The target is the CRISPR-associated endoribonuclease Cas2 from Rhodococcus.

Target sequence: MTYAIAMYDIASNRRRARVSDLLLDFGPRVQQSVFELDVTHDRDLETLRSNIANLIDLSEDQVRLYQLPPATRPIILGSHTLQERIPYLIL

Starting minibinder sequence: SRRRRQLRKEIERLFAEAQADQKRYHAAKAKRPPDERAMARLKRSMARKMHRALPAVQEMLADPKLGPLMRQVWRKYLEVAHANIATVEA

Backbone model:
Amino acid sequence: MTYAIAMYDIASNRRRARVSDLLLDFGPRVQQSVFELDVTHDRDLETLRSNIANLIDLSEDQVRLYQLPPATRPIILGSHTLQERIPYLIL
Amino acid sequence: SRRRRQLRKEIERLFAEAQADQKRYHAAKAKRPPDERAMARLKRSMARKMHRALPAVQEMLADPKLGPLMRQVWRKYLEVAHANIATVEA
């Protein structure tokens, strides 16, 4: 299984929401503008690139996609990952 | 992916509503005397929302095209829903 990181700086709230909604089909948001993505095939990454390009304003916005080596694991310092931000509903 | 997005939004909505119920529950409990009728109503409301979310989370996890990162996310939602149902209905 191959993973990627997407990082973005998008000026419009509307465009930002559309990009984040697209990325949620591929993986979780791990920081405010950072996603970890499942990328199982090269075509998945190219499809993602193409869809992002259609959603952003190339003159105002930037998105960086980094494909990671297989079996990469993060070193996490500080507070919980985004998955730990799931509502914890114990009375 | 249209179905996955639909399921995600439904699950997120139900969890957000349950979280709002939880906040109201604690506000009712903080009253002097505690508003026991509101507390009971809000516990039932939370339970209903968690029970409604379970089939959607299970359908999400049953999708063979779901990648491992998102599968891990929805397994956590499942754990939280089960834990909250057990606590609220105990």

All structures and outcomes here are computed predictions, plausible but unconfirmed by measurement.

The first mutant changes the binder by p.Ala18Leu, p.Leu69Met and p.Val88Gln, and predicted affinity decreases. Met69 keeps leucine's contacts around target Tyr3, Pro28 and Glu36 to Asp38. However, Leu18 loses alanine's contact with target Leu89, and polar Gln88 loses valine's with target Leu91, suggesting a poorer fit to the target's hydrophobic tail. The starting sequence remains the working design.

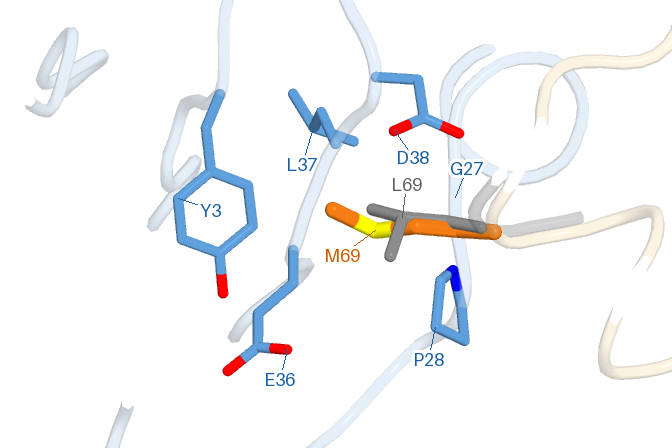
p.Leu69Met beside target Tyr3, Pro28 and Glu36 to Asp38, with the old side chain gray, the new one orange and target residues blue. The close-ups each come from a single predicted structure, whose polar contacts are dashed; the text goes by what most predictions agree on, which may be fewer bonds.

Together, p.Gln19Arg, p.His26Gln and p.Met70Phe leave predicted affinity about level and are not kept. Arg19 still lies against target Pro87, Gln26 trades contact with target Leu91 for a hydrogen bond to the Ile90 backbone, and the larger Phe70 adds target Leu24 to Gly27 and Pro28. Losses elsewhere, including binder Arg8's salt bridge to target Asp21, may offset the gains.

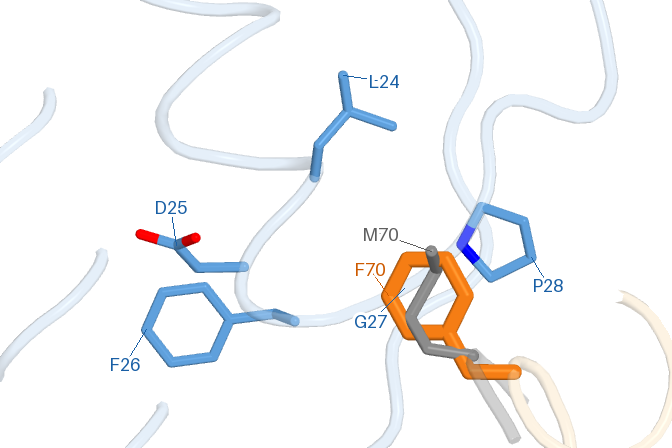
p.Met70Phe beside target Leu24 to Pro28.

The mutant with p.Met70Gln, p.Lys76His and p.Ala86Lys outperforms in silico and becomes the working design. In the binder's third helix, Met70 only rests on target Gly27 and Pro28. Gln70 lies against target Phe26 and Gly27, hydrogen-bonds to the backbone of Leu24 and Asp25, and bonds through its own backbone to Asp38. This closer engagement may explain the gain, since His76 simply retains target Ile86 and position 86 has no lasting contact.

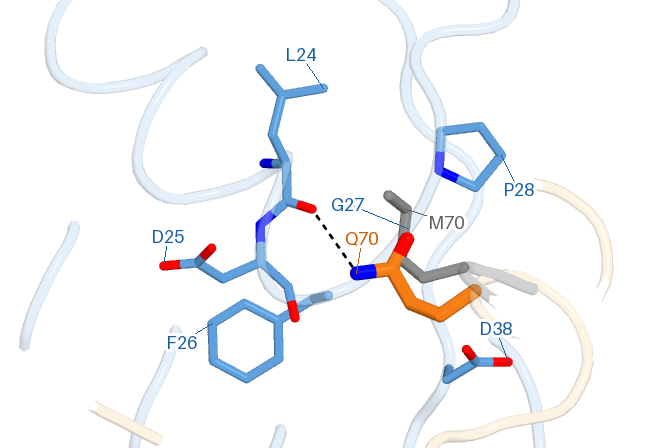
p.Met70Gln beside target Leu24 to Pro28 and Asp38.

Combining p.Lys9His, p.Gln70Met and p.Ala83Pro is predicted to diminish binding. Restoring methionine gives up position 70's hydrogen bonds, and His9 reduces a salt bridge with target Asp21 to a hydrogen bond. Pro83, a poor fit within a helix, loses alanine's contact with target Leu89. Any of these could contribute.

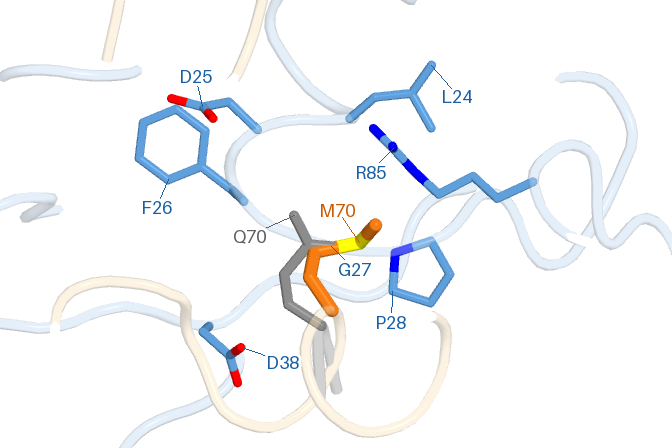
p.Gln70Met beside target Leu24 to Pro28 and Asp38.

With p.Arg5Gly, p.Met46Leu and p.Gly67Ile, predicted affinity decreases sharply, and no reliable complex emerges. Glycine cannot reproduce Arg5's salt bridges to target Asp21 and Asp25. Leucine reshapes a second-helix side chain that touches target Ile90, while isoleucine may strain the binder loop skirting target Met1 and Asp38.

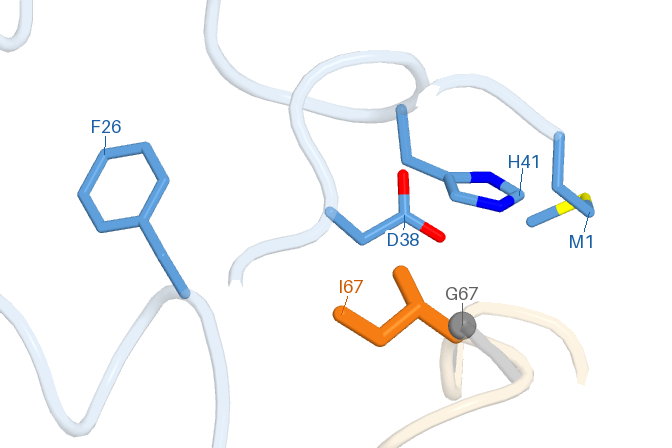
p.Gly67Ile beside target Met1, Phe26, Asp38 and His41.

The changes p.Arg5Glu, p.Met46Leu and p.His76Trp are predicted to be very harmful. The placement is too uncertain to show new contacts, but Glu5 would bring negative charge toward the target aspartates that arginine pairs with. Trp76 also adds bulk where histidine meets target Ile86.

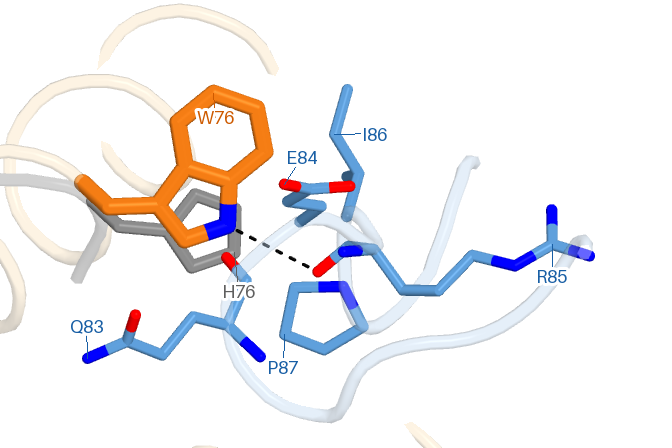
p.His76Trp beside target Gln83 to Pro87.

A mutant carrying p.Met46Leu, p.Pro68Leu and p.Gln70Ile underperforms badly in silico, with no dependable binding arrangement. Ile70 cannot make glutamine's side-chain hydrogen bonds, and Leu68 replaces a rigid proline seated on target Met1 and Tyr3. Leu46 has now appeared in three mutants without a reliable complex, making it suspect, although it is never tested alone.

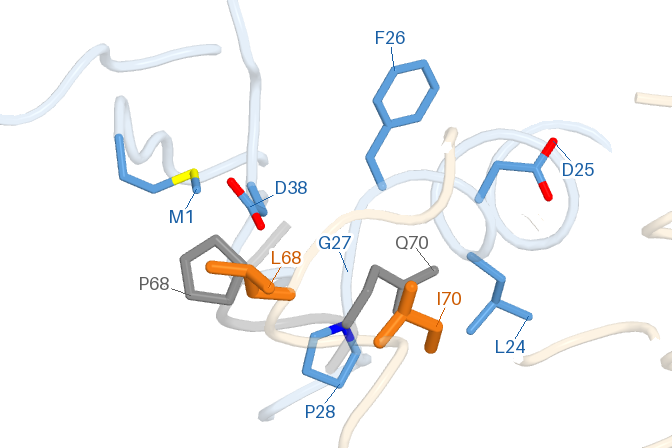
p.Gln70Ile and p.Pro68Leu beside target Met1, Leu24 to Pro28 and Asp38.

Introducing p.His26Phe, p.Pro68Met and p.Leu69Ile is predicted to destabilize the complex. Phe26 gains contact with target Ile90, but Met68 only grazes target Tyr3 and Asp38, and Ile69 exchanges target Leu37 for Pro28. Binder Gln70 also loses its hydrogen bond to target Leu24, so the start of the third helix may be less well seated.

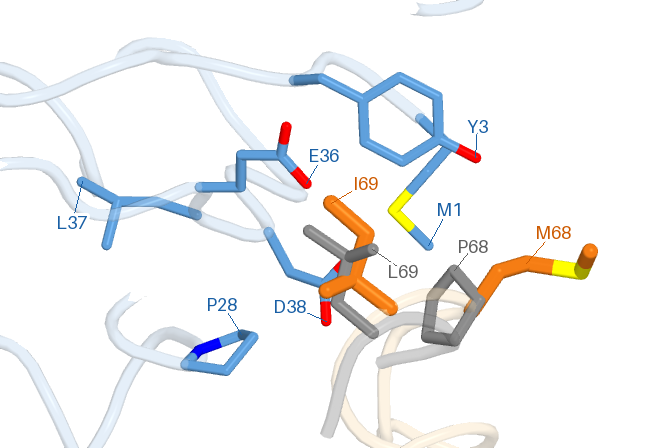
p.Leu69Ile and p.Pro68Met beside target Met1, Tyr3, Pro28 and Glu36 to Asp38.

The set p.Leu69Met, p.Asn84Gln and p.Thr87Ser is predicted to diminish binding greatly and yields no trustworthy placement. Gln84 lengthens a side chain that rests on target Leu89, and Ser87 removes a methyl group from one touching target Leu91. Met69 kept its contacts earlier, which points tentatively to the other changes.

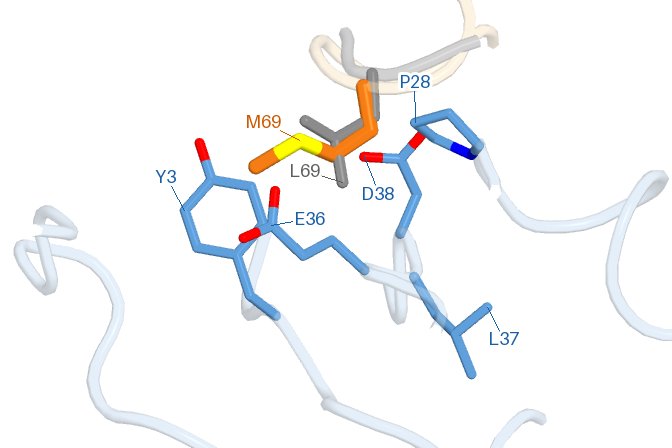
p.Leu69Met beside target Tyr3, Pro28 and Glu36 to Asp38.

Predicted affinity decreases with p.Arg8Tyr, p.Lys9Arg and p.Tyr25Phe. Phe25 still contacts target Leu91, but neither Tyr8 nor Arg9 engages the target steadily. The likely cost is the loss of Arg8's salt bridges to target Asp21 and Asp25, together with Lys9's to Asp21.

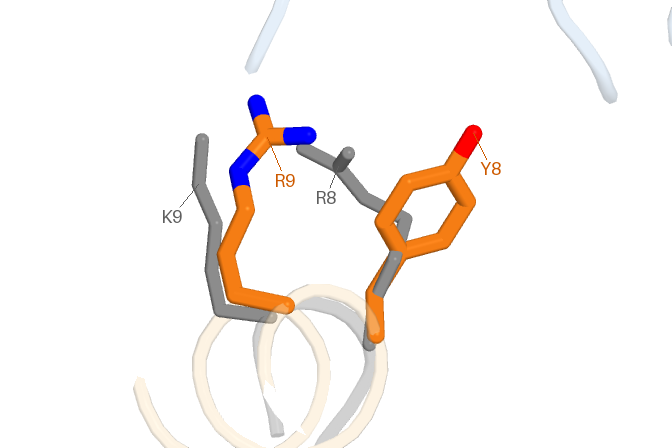
p.Arg8Tyr and p.Lys9Arg, with the old binder overlaid on the new pose and no target residue near enough to draw.

The combination of p.Glu17Gln, p.Gln70Leu and p.Thr87Val is predicted to boost binding and becomes the working design. Leu70 keeps contact with target Phe26 and Gly27 and its backbone bond to Asp38, so glutamine's side-chain hydrogen bonds appear dispensable. Val87 meets target Leu91 as threonine does, but without a hydroxyl, and position 17 stays off the interface. Better hydrophobic matching is a plausible explanation.

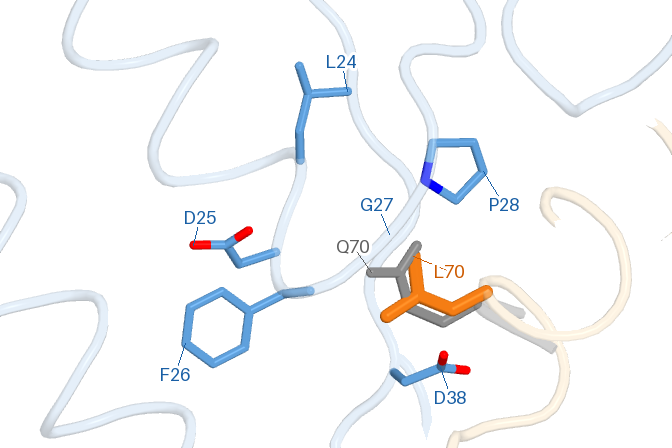
p.Gln70Leu beside target Leu24 to Pro28 and Asp38.

Together, p.Met50Ala, p.Lys65Glu and p.Leu70Phe are predicted to destabilize the complex severely, leaving its arrangement uncertain. Ala50 removes most of a side chain that covers target Leu89, and Glu65 reverses a loop charge near target Thr40. Phe70 appeared earlier in a neutral mutant, so its bulk is not clearly responsible.

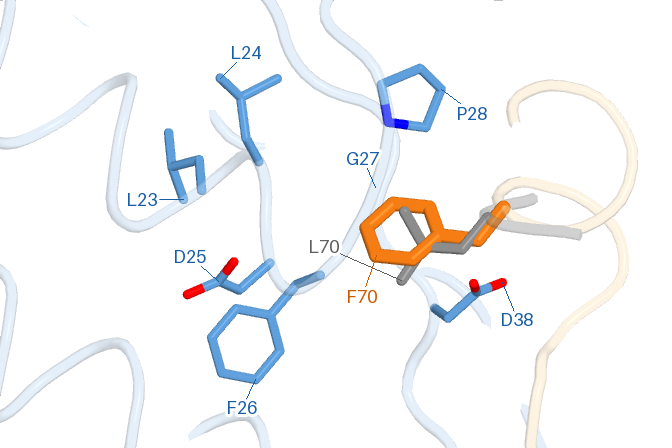
p.Leu70Phe, overlaid on the working design's pose, beside target Leu23 to Pro28 and Asp38.

The mutant bearing p.Lys9Arg, p.Pro68Tyr and p.Lys86Ala underperforms markedly in silico. Arg9 preserves the salt bridge to target Asp21, and position 86 remains out of contact. Tyr68 only brushes target Tyr3, on which proline rests, and binder Arg5 packs less against target Asp25. These small differences do not account for so large a drop.

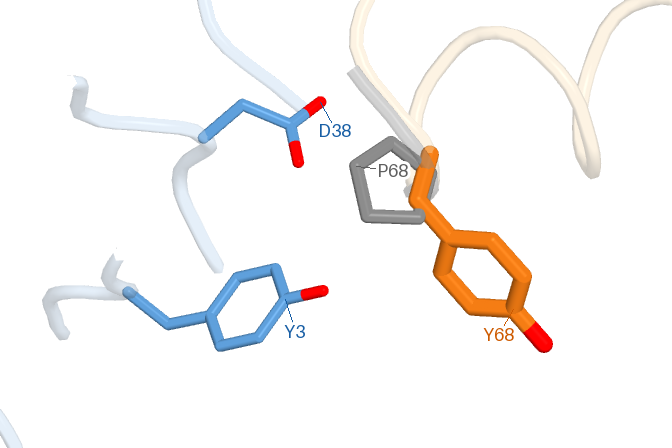
p.Pro68Tyr beside target Tyr3 and Asp38.

With p.Gln22Val, p.Gly67Lys and p.Leu70Arg, predicted affinity decreases steeply and no credible complex forms. Valine cannot supply Gln22's hydrogen bond to the target Leu89 backbone. Arg70 would bring a long, charged side chain against target Phe26 and Gly27, and Lys67 replaces the flexible loop glycine.

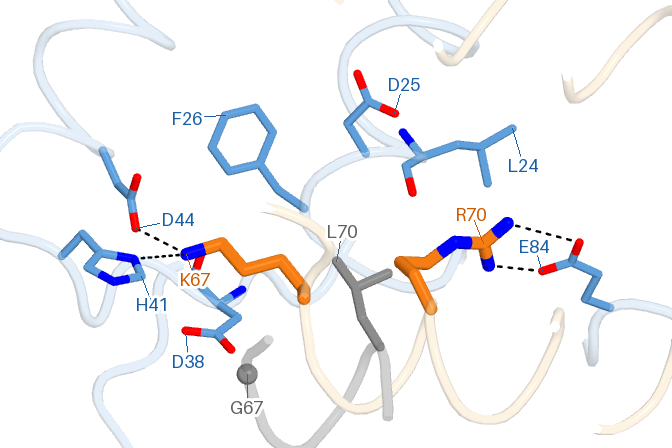
p.Leu70Arg and p.Gly67Lys beside target Leu24 to Phe26, Asp38 and Asp44.

The changes p.Met46Ile, p.Lys65Asn and p.Gly67Lys are predicted to be very harmful. This is despite Lys67 forming salt bridges with target Asp38 and Asp44, and Ile46 reaching target Ile90. Asn65 loses a marginal contact with target Thr40, while binder Arg5 loses target Asp25 and Arg8 its hydrogen bond to the Asp21 backbone. The new contacts may come at the expense of the first helix's position.

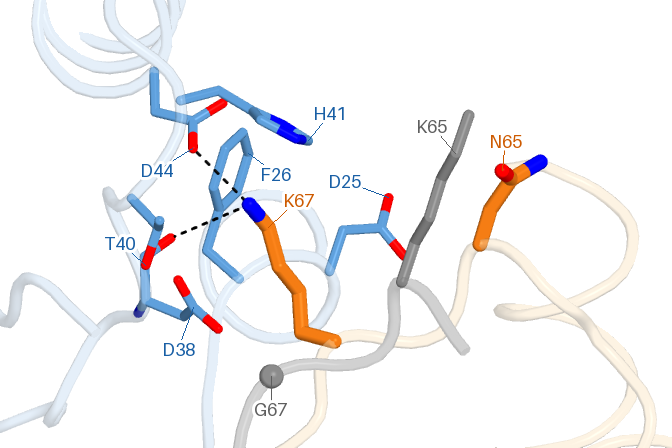
p.Gly67Lys and p.Lys65Asn beside target Phe26, Asp38, Thr40 and Asp44.

Combining p.Glu12Gln, p.Phe15Ile and p.Leu69Tyr is predicted to diminish binding substantially. Gln12 stays at the fringe of target Leu24, and Ile15 retains target Pro87. Tyr69 keeps target Tyr3, Pro28 and Asp38 but loses Glu36 and Leu37, suggesting that its ring fits this strand less well than leucine.

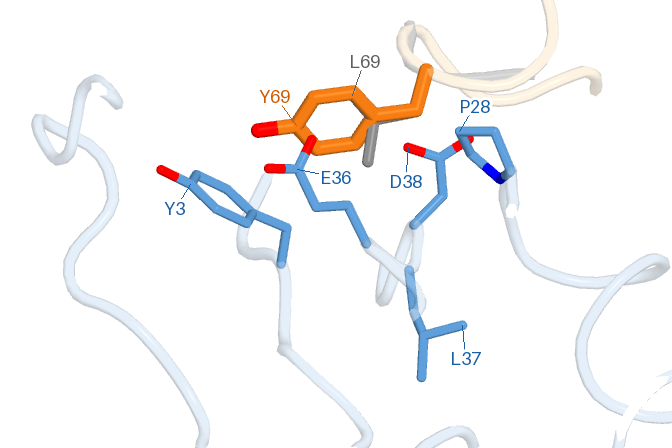
p.Leu69Tyr beside target Tyr3, Pro28 and Glu36 to Asp38.

Predicted affinity increases with p.Ser1Gly, p.Pro55Ala and p.Gln58Glu, and this mutant becomes the working design. None of these positions contacts the target steadily, before or after. Elsewhere, binder Phe15 gains target Ile86, and binder His26 and Lys29 hydrogen-bond to the backbone of target Ile90 and Leu91, respectively. The effect is presumably indirect, perhaps because removing a proline regularizes the second helix.

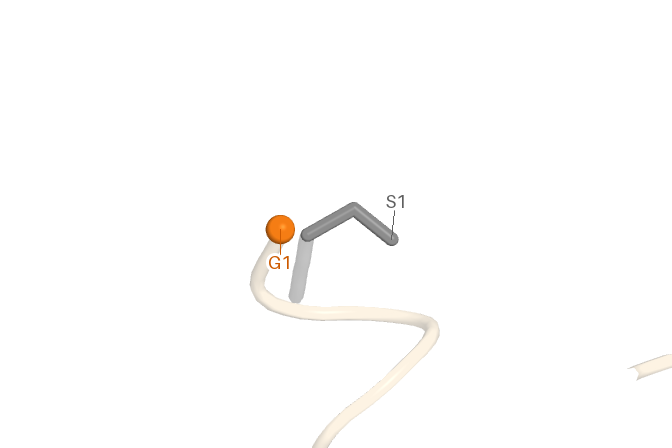
p.Ser1Gly, with no target residue near enough to draw.

The mutant with p.Arg8Ala, p.Ala18Leu and p.Leu69Glu falls far behind in silico and cannot be placed reliably. Ala8 cannot pair with target Asp21 and Asp25, and Leu18 may crowd the spot where alanine meets target Leu89. Glu69 would place negative charge beside target Glu36 and Asp38.

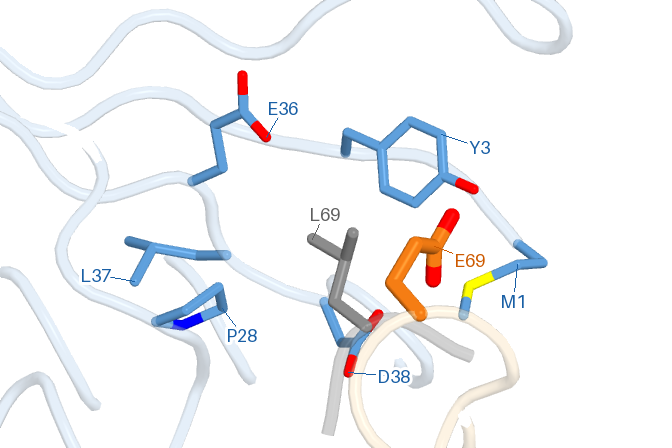
p.Leu69Glu, overlaid on the working design's pose, beside target Tyr3, Pro28 and Glu36 to Asp38.

Introducing p.Arg8Asn, p.Tyr25Trp and p.Pro68His is predicted to destabilize the complex strongly. The binder shifts: Asn8 hydrogen-bonds to the backbone of target Leu24 and Gly27, and His68 leaves target Met1 and Tyr3 for Arg73, although Trp25 retains target Leu91. Binder positions 5 and 8 lose their salt bridges to target Asp21 and Asp25, and new ones from binder Arg4 and Lys9 apparently do not compensate.

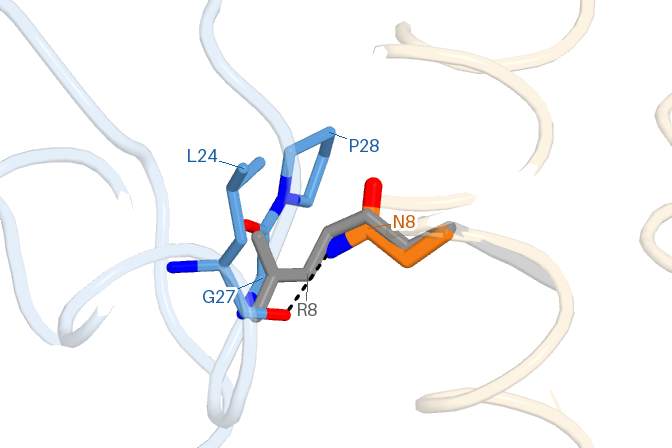
p.Arg8Asn beside target Leu24, Gly27 and Pro28, with the old binder overlaid on the new pose.

The best design overall carries p.Ser1Gly, p.Glu17Gln, p.Pro55Ala, p.Gln58Glu, p.Met70Leu, p.Lys76His, p.Ala86Lys and p.Thr87Val. It far outperforms the starting binder in silico, with a confidently modelled interface.

Final sequence: GRRRRQLRKEIERLFAQAQADQKRYHAAKAKRPPDERAMARLKRSMARKMHRALAAVEEMLADPKLGPLLRQVWRHYLEVAHANIKVVEA

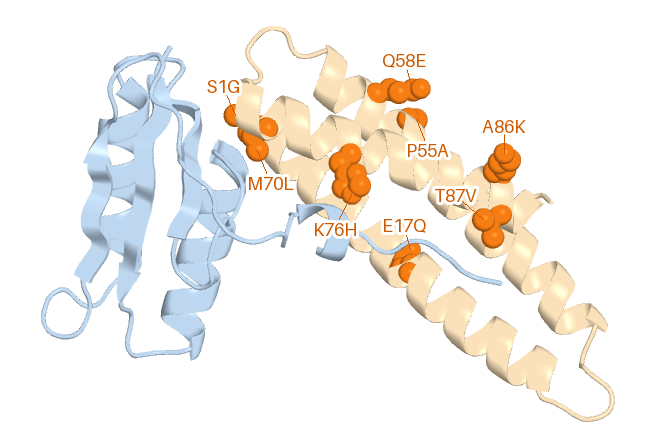
The final complex, with the target pale blue, the binder pale orange and side chains that differ from the start as orange spheres.

The predictions favor a binder that holds three regions of Cas2, although grouped changes leave individual contributions uncertain. First, target Asp21 and Asp25 call for positive charge, supplied by binder Arg5, Arg8 and Lys9. Second, the surface around target Tyr3, Phe26 to Pro28 and Glu36 to Asp38 suits binder Pro68, Leu69 and Leu70, with the leucines' backbone bonding to Asp38. Glutamine at position 70 also appears workable.

Third, the target's tail, Ile86 to Leu91, favors hydrophobic cover from binder Phe15, Ala18, Tyr25, Met46, Met50, Val87 and Val88. Its exposed backbone takes hydrogen bonds from binder Gln22, His26, Lys29 and Asn84. Away from the interface, alanine in place of binder Pro55 may help.

The predictions argue against removing the arginines at binder positions 5 and 8, or placing acidic residues opposite the target's acidic patches. Every mutant replacing binder Ala18, Met46, Gly67, Pro68 or Leu69 also underperforms in silico, even with conservative changes or added salt bridges, so these residues are best retained.